The target is the bacterial PTS transporter subunit EIIB.

Target sequence: MTELARTIVAGVGGADNIVSLMHCATRLRFKLKDESKAQAEVLKKTPGIIRVVESGGQFQVVIGNHVADV

Starting binder: PNPPEEPLSLKDVVETGLAYWAILMILKGIENGEEVLEEMAEEFEEAAEEILKTMPREEAEKRINEVMDEVGEKLLSKLQ

In silico complex, binder last:
């Protein structure tokens, strides 16, 4: 459980790279100092993460179990 | 075509809350809060289940967001 959290922190470039952390009901939203440190492709393949979205100046991680699709 | 899915499930909401609070602990340098985190997560699950049973999706999302913030504040208060 805390393993997912550590994976996400590493994936966004480490705790020092996080300017702010916000959330929705199923989504984490990060403002990062250096977006080039973020490893979106690694996080997209992580169990427990449905989707990673980079939009509106935020790095967003959608949490949940993936349902079957293409 | 995409199957119809309910993106706001109790399990997903609880997992999101746990991840959020665990990351907060990491950012605050809290290393020994896992038992308190689990206790707060159980309380959250009970509240979220009630919210999902009694409110339409859009209202439930807003209320769950508020409870996630409230739980995070309580967690940090206990661990600081």

Every structure and binding outcome here comes from computation, not experiment.

## Candidate 1: Lys11 and Thr16

If you change Lys11 to Gln and Thr16 to Tyr in this binder, predicted binding goes down. Position 11 grazes target Asn65 either way. Thr16 hydrogen-bonds to the backbone of target Ala25; tyrosine keeps that bond and reaches further, to target His23, Cys24, Arg27 and Leu28. Binder Glu34 and Asn65 lose packing, however, so the ring may be accommodated at a cost elsewhere. The starting design remains the parent.

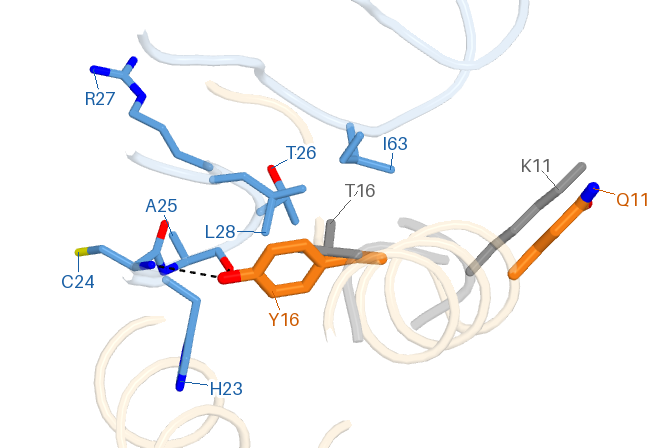
Thr16 to Tyr and Lys11 to Gln, with old side chains gray, new ones orange, and target residues His23 through Leu28 and Ile63 blue. Throughout, dashed lines are the polar contacts of just the one model drawn; the text follows the consensus of the predictions, so the two can differ.

## Candidate 2: Ala19 and Leu27

For Ala19 to Leu and Leu27 to Phe, modelled binding is steady. Leu19 adds packing against target Leu4, Ala5, Ile8 and Ile63, while Phe27 keeps target Ile18 but loses Ala15. Gains and losses may cancel, and neither substitution is kept.

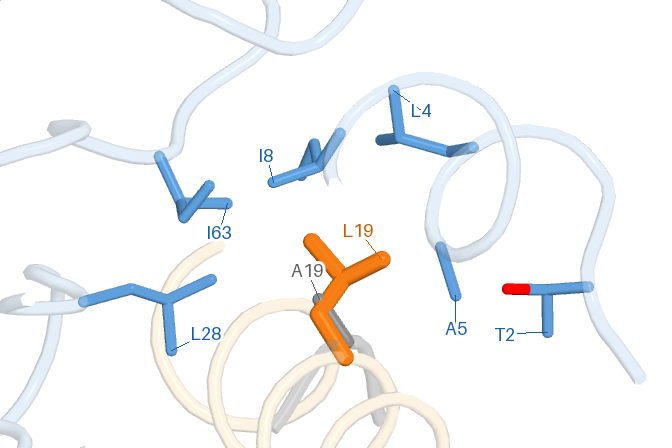
Ala19 to Leu, with target Leu4, Ala5, Ile8 and Ile63.

## Candidate 3: Leu18, Ile23 and Glu34

Computed for Leu18 to Tyr, Ile23 to His and Glu34 to Leu: weaker binding, so the parent stands. Ile23 sits in a hydrophobic pocket formed by target Ala5, Ile8, Val9, Leu21 and Phe30. Histidine meets the same residues and hydrogen-bonds to the Ala5 backbone, but that may not repay the burial of a polar ring. Tyr18 still lies against target Met1, while Leu34 loosens the contact with target Thr2, another possible cost.

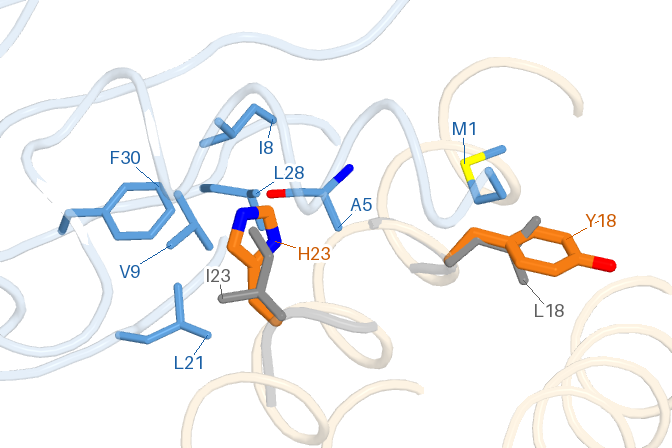
Ile23 to His and Leu18 to Tyr, with target Met1, Ala5, Ile8, Val9, Leu21 and Phe30.

## Candidate 4: Glu5, Lys11 and Glu34

Upon changing Glu5 to Tyr, Lys11 to Thr and Glu34 to Lys, the complex is predicted to form about as readily. Position 5 makes no lasting contact either way, and positions 11 and 34 let go of target Asn65 and Thr2, respectively. Those contacts appear dispensable here. The parent is unchanged.

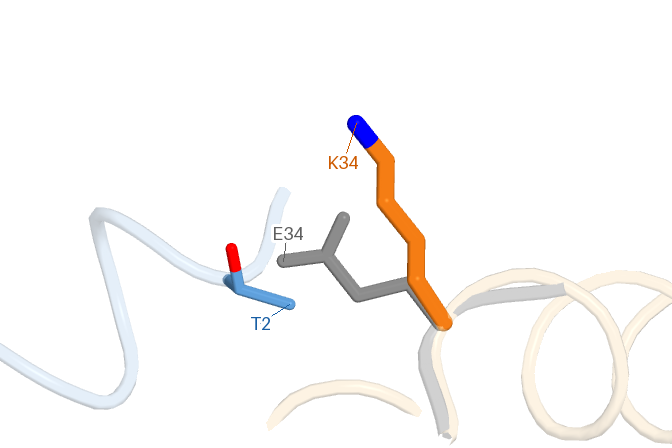
Glu34 to Lys, with target Thr2.

## Candidate 5: Lys11, Arg57 and Asn65

In our computational screen, Lys11 to Glu, Arg57 to Gln and Asn65 to Asp are predicted to leave binding essentially unchanged. Binder Asn65 rests on target His23 and Cys24 and hydrogen-bonds to the Ala25 backbone. Aspartate engages only His23 but hydrogen-bonds to it, plausibly an even trade. Position 11 stays marginal and position 57 stays off the interface. None is carried forward.

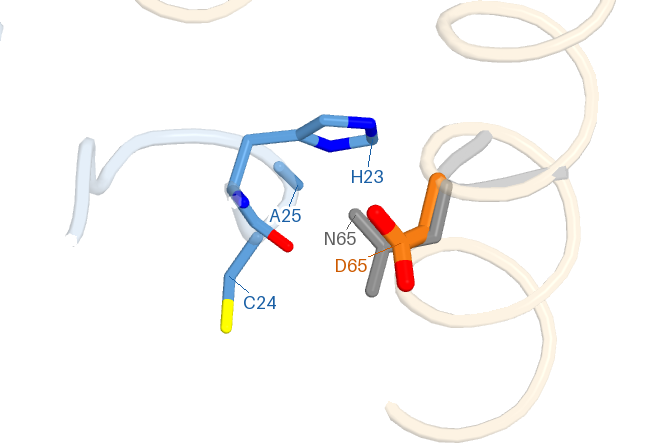
Binder Asn65 to Asp, with target His23, Cys24 and Ala25.

## Candidate 6: Tyr20, Leu27 and Leu37

With Tyr20 to Ile, Leu27 to Phe and Leu37 to Asn, the binder is expected to bind far less avidly, and we keep the parent. Tyr20 spans the target strand residues Leu21, His23 and Leu28; the shorter isoleucine misses Leu21. Phe27 again loses target Ala15, though that was tolerated in candidate 2. Suspicion therefore falls on the missing ring at 20, or on polar Asn37, which hardly meets the target but might unsettle the binder's second helix.

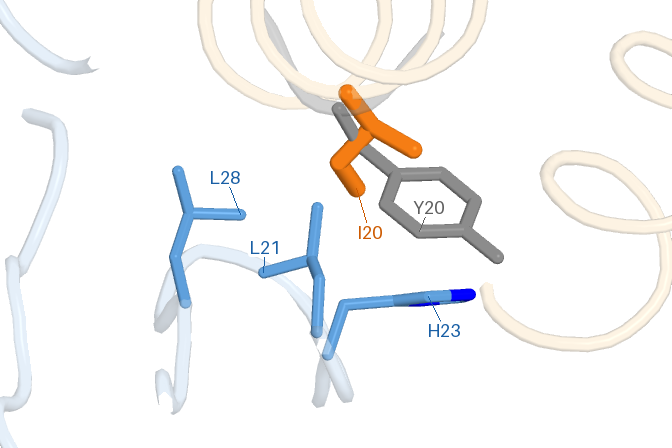
Tyr20 to Ile, with target Leu21, His23 and Leu28.

## Candidate 7: Pro3, Ile26 and Asp69

If you change Pro3 to Met, Ile26 to Leu and Asp69 to Tyr, predicted binding stays put, as does the parent. Position 26 exchanges target Ala5, Arg6 and Val9 for Met1, position 69 loses its hydrogen bond to target His23, and Met3 brushes target Arg51. New packing of binder Glu15 against target Leu4 and Ile63 may compensate.

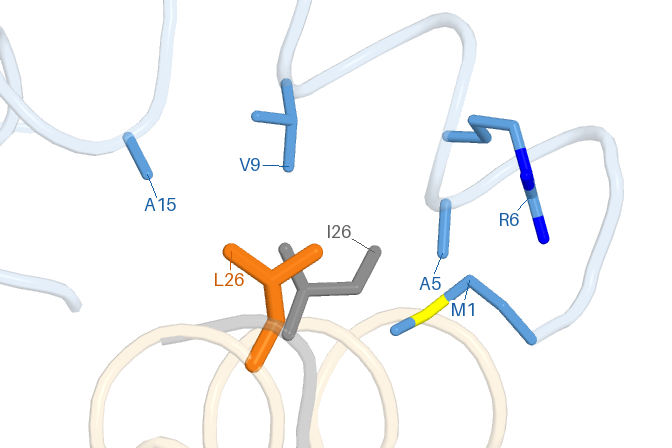
Ile26 to Leu, with target Met1, Ala5, Arg6 and Val9.

## Candidate 8: Pro1, Asn2 and Pro4

For Pro1 to Asn, Asn2 to Pro and Pro4 to Ser, computed binding is higher, and this becomes the parent. None of these positions held the target before, and now only Asn1 skims target Cys24, Arg27 and Arg29. The contacts do not explain the gain; rearranging the prolines may change how the binder's tail lies.

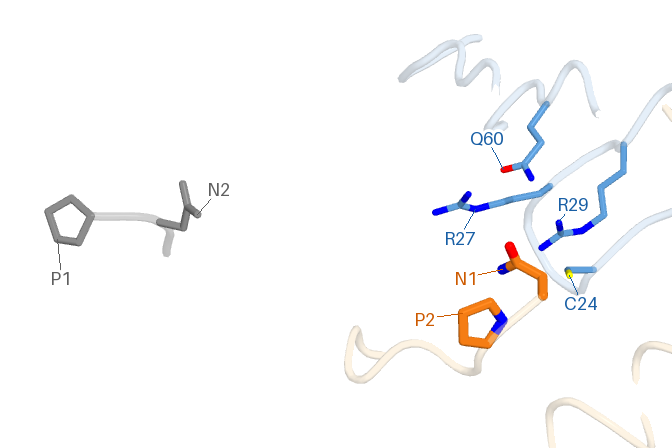
Pro1 to Asn and Asn2 to Pro, with the old binder overlaid on the new pose beside target Cys24, Arg27, Arg29 and Gln60.

## Candidate 9: Asp12, Val13 and Met68

Upon changing Asp12 to Thr, Val13 to Gln and Met68 to Leu, the complex is predicted to form less readily. Position 12 moves from target Gly64 to Thr26, Gln13 settles against target Ala25, and Leu68 loses methionine's hold on target His23 and Ala25. Binder Asn65 also loses its bond to the Ala25 backbone, suggesting a poorly seated third helix. All three are dropped.

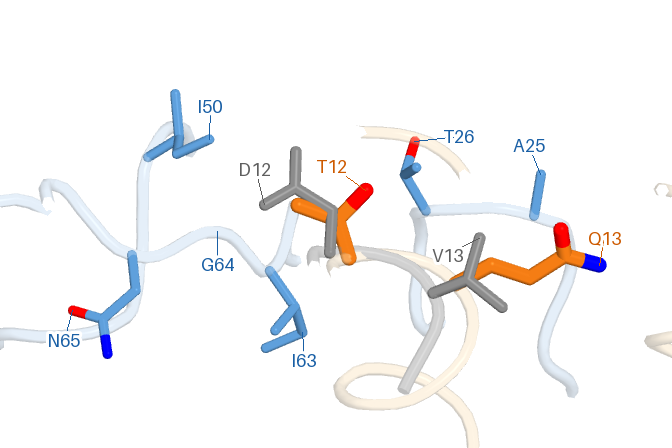
Asp12 to Thr and Val13 to Gln, with target Ala25, Thr26 and Gly64.

## Candidate 10: Asn1, Glu15 and Leu18

Our screen predicts that Asn1 to Pro, Glu15 to Ala and Leu18 to Ile leave binding much the same. Pro1 gives up asparagine's faint contacts, Ala15 only grazes target Ile63, and Ile18 picks up target Met1. Asn1 thus seems unlikely to account alone for the earlier gain. The parent stays.

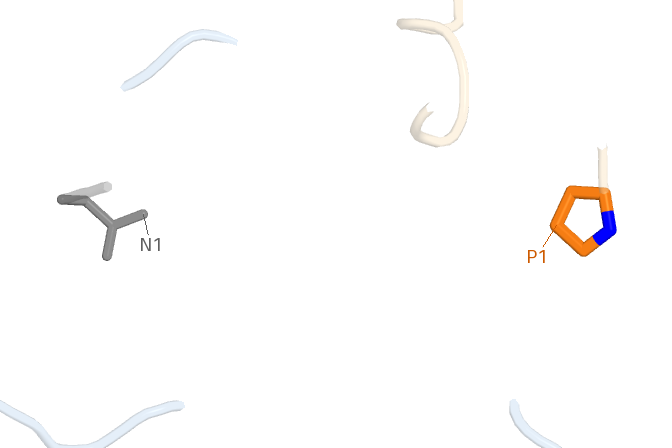
Asn1 to Pro, with the old binder overlaid on the new pose and no target residue near enough to draw.

## Candidate 11: Leu18 and Tyr20

With Leu18 to Tyr and Tyr20 to Trp, the modelled binder binds less avidly, so neither is kept. Tyr18 gains target Met1, and Trp20 adds target Met22 to tyrosine's partners. Binder Leu24 comes off target Leu21, though, as if the larger indole props the helix away.

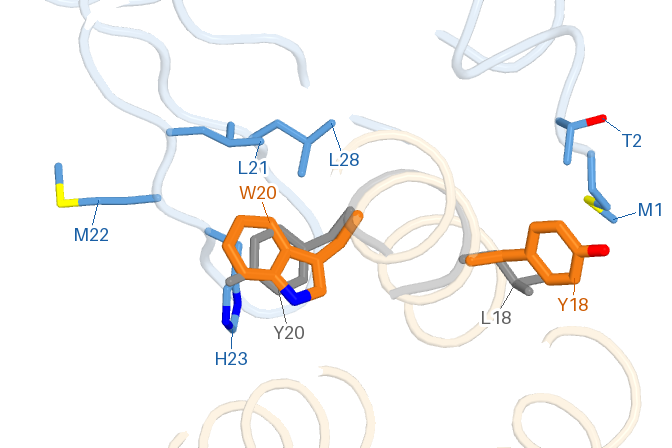
Tyr20 to Trp and Leu18 to Tyr, with target Met1, Leu21, Met22, His23 and Leu28.

## Candidate 12: Asn1, Tyr20 and Ile64

If you change Asn1 to Leu, Tyr20 to Arg and Ile64 to Arg, predicted binding goes down sharply. Leu1 makes no lasting contact, Arg20 loses target Leu28, and Arg64 leaves target Ala25. Binder Leu24 and Asn65 lose contacts too. Placing charges against these largely nonpolar patches is probably costly, though the two arginines cannot be judged separately. The parent stands.

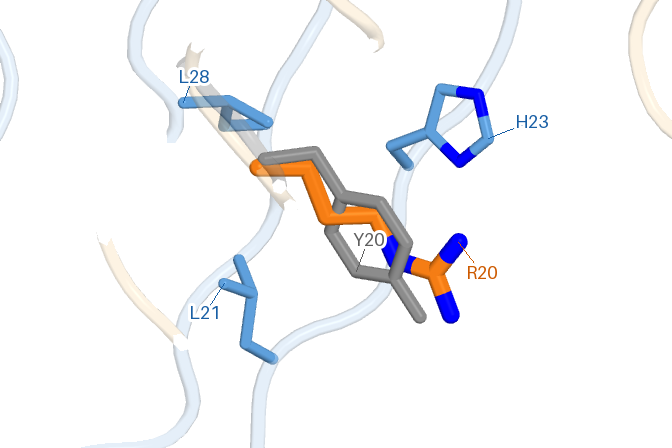
Tyr20 to Arg, with target Leu21, His23 and Leu28.

## Candidate 13: Tyr20 and Leu27

For Tyr20 to His and Leu27 to Trp, modelled binding is lower, and both are discarded. His20 keeps tyrosine's partners with a smaller, more polar ring. Trp27 leaves target Ala15 and spreads along Ile18 through Leu21, while binder Leu24 loses target Leu21. Either poorer hydrophobic cover at 20 or crowding at 27 could be responsible.

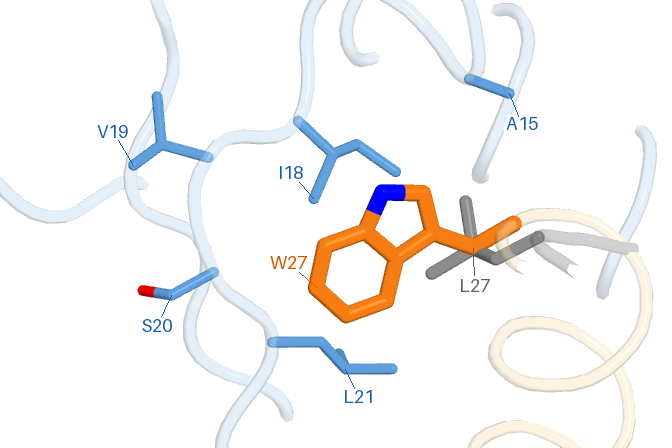
Leu27 to Trp, with target Ala15 and Ile18 through Leu21.

## Candidate 14: Lys11, Glu15 and Ile23

Computed for Lys11 to Glu, Glu15 to Met and Ile23 to Val: tighter binding, giving a new parent. Glu11 gains a hydrogen bond to target Asn65. Where Glu15 only skimmed the surface, methionine lies along target Ile63, Gly64 and Asn65, and Val23 stays in its pocket despite losing target Ile8. Binder Glu6 also gains a salt bridge to target Arg51, and binder Asp12 a hydrogen bond to target His66. Methionine's nonpolar reach is an attractive explanation, but it is not tested alone.

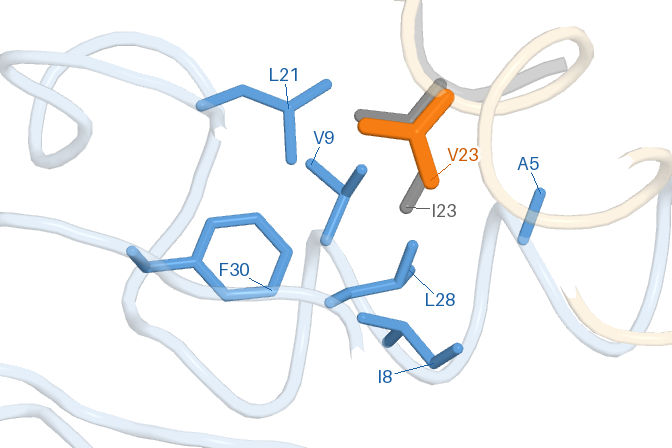
Ile23 to Val, with target Ala5, Ile8, Val9, Leu21 and Phe30.

## Candidate 15: Glu11 and Tyr20

Upon changing Glu11 to Pro and Tyr20 to Phe, the complex is expected to form about as readily. Phenylalanine preserves the packing on target Leu21, His23 and Leu28, suggesting that the ring matters more than the hydroxyl. Pro11 forfeits the bond to target Asn65 with no evident net cost. The parent is retained.

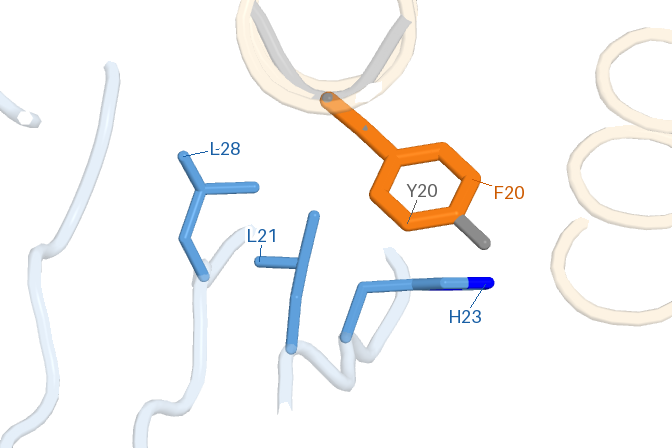
Tyr20 to Phe, with target Leu21, His23 and Leu28.

## Candidate 16: Ser4, Val13 and Ile64

In our screen, Ser4 to Tyr, Val13 to Asp and Ile64 to Met are predicted to weaken binding, and none is kept. Tyr4 loses a glancing contact with target Arg51, Asp13 puts a charge beside target Ala25 and Thr26, and Met64 comes off Ala25. The recently gained links to target Arg51 and His66 also disappear, so the penalty may be spread over several sites.

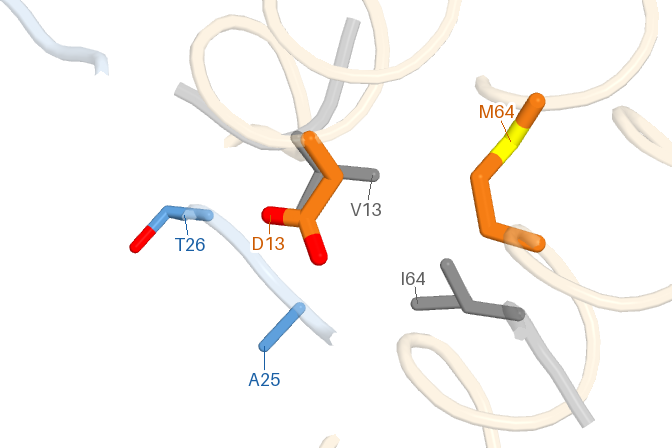
Val13 to Asp and Ile64 to Met, with target Ala25 and Thr26.

## Candidate 17: Asp12 and Leu18

With Asp12 to Asn and Leu18 to Val, the binder is predicted to bind more avidly and becomes the parent. Asn12 still rests on target Gly64 and hydrogen-bonds to the target's Asn65 backbone, but releases His66. Val18 touches target Met1, as leucine did. No new contact explains the gain; a neutral amide may simply be cheaper to bury against this loop than a carboxylate.

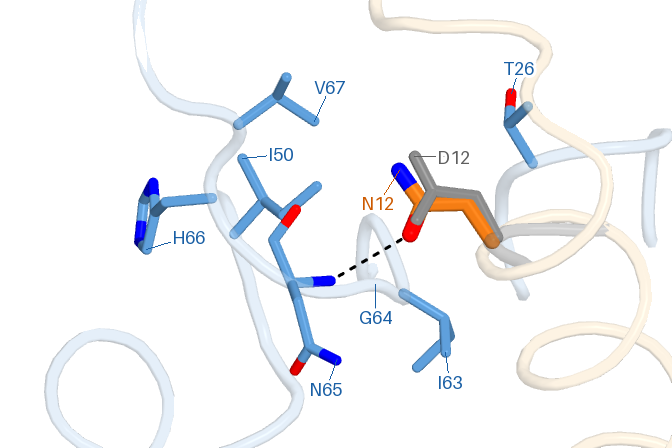
Asp12 to Asn, with target Gly64, Asn65 and His66.

## Candidate 18: Ala19 and Tyr20

If you change Ala19 to Met and Tyr20 to Glu, the modelled binder binds far less avidly. Met19 extends beyond target Ile63 to Leu4, Ala5, Ile8 and Leu28, and Glu20 keeps tyrosine's partners while hydrogen-bonding to target His23. Yet a carboxylate beside two target leucines is probably expensive, and binder Glu6 and Asn12 both lose hydrogen bonds. Neither substitution is kept.

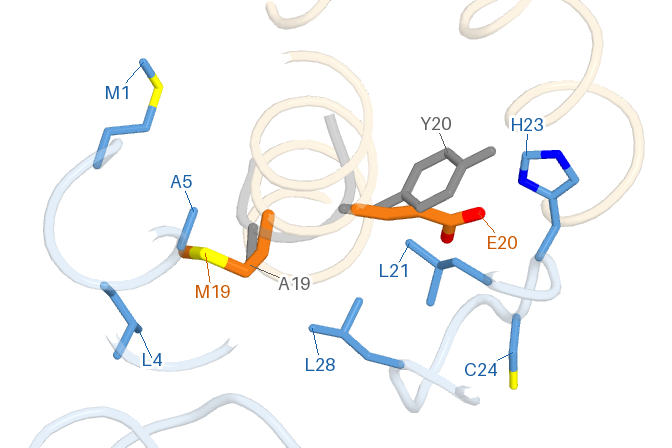
Ala19 to Met and Tyr20 to Glu, with target Leu4, Ala5, Leu21, His23 and Leu28.

## What the predictions favor

The best design is candidate 17, which also inherits the substitutions of candidates 8 and 14 and is predicted to bind far better than the start.

Final binder: NPPSEEPLSLENVVMTGVAYWAVLMILKGIENGEEVLEEMAEEFEEAAEEILKTMPREEAEKRINEVMDEVGEKLLSKLQ

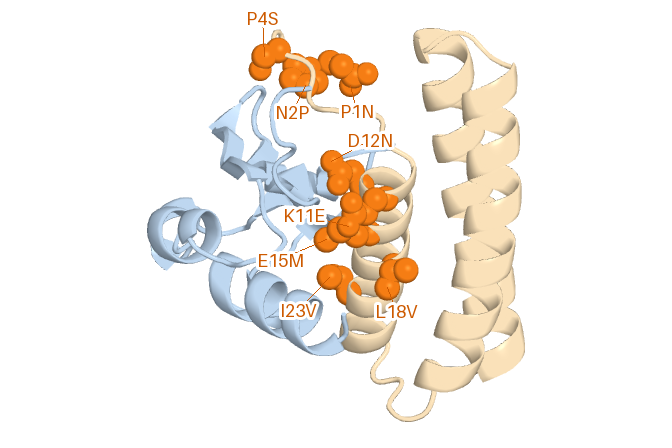
The final complex, with the target pale blue, the binder pale orange and side chains that differ from the start as orange spheres.

The binder's first helix carries most of the modelled interface. At position 20, the predictions favor Tyr or Phe across target Leu21, His23 and Leu28. Candidates with Trp or His there fare worse, and those with Ile, Arg or Glu far worse, although each carries other substitutions. Aliphatic side chains suit the neighbouring hydrophobic surface: Val or Ile at binder position 23, and Leu at 24 and 27. Toward the target's Ile63 to Asn65 segment, the favored combination is Asn12, Met15 and a compact Thr16, with Val18 against target Met1.

On the third helix, the predictions favor keeping binder Ile64, Met68 and a hydrogen-bonding Asn or Asp at 65 against target His23 through Ala25. In the final tail, acidic Glu6 pairs with target Arg27 and Arg51, while binder positions 11 and 34 appear forgiving. The predictions argue against burying polar or charged groups in the hydrophobic patches, and against adding bulk merely to touch more of the target, since larger side chains often gain contacts locally while others are lost elsewhere.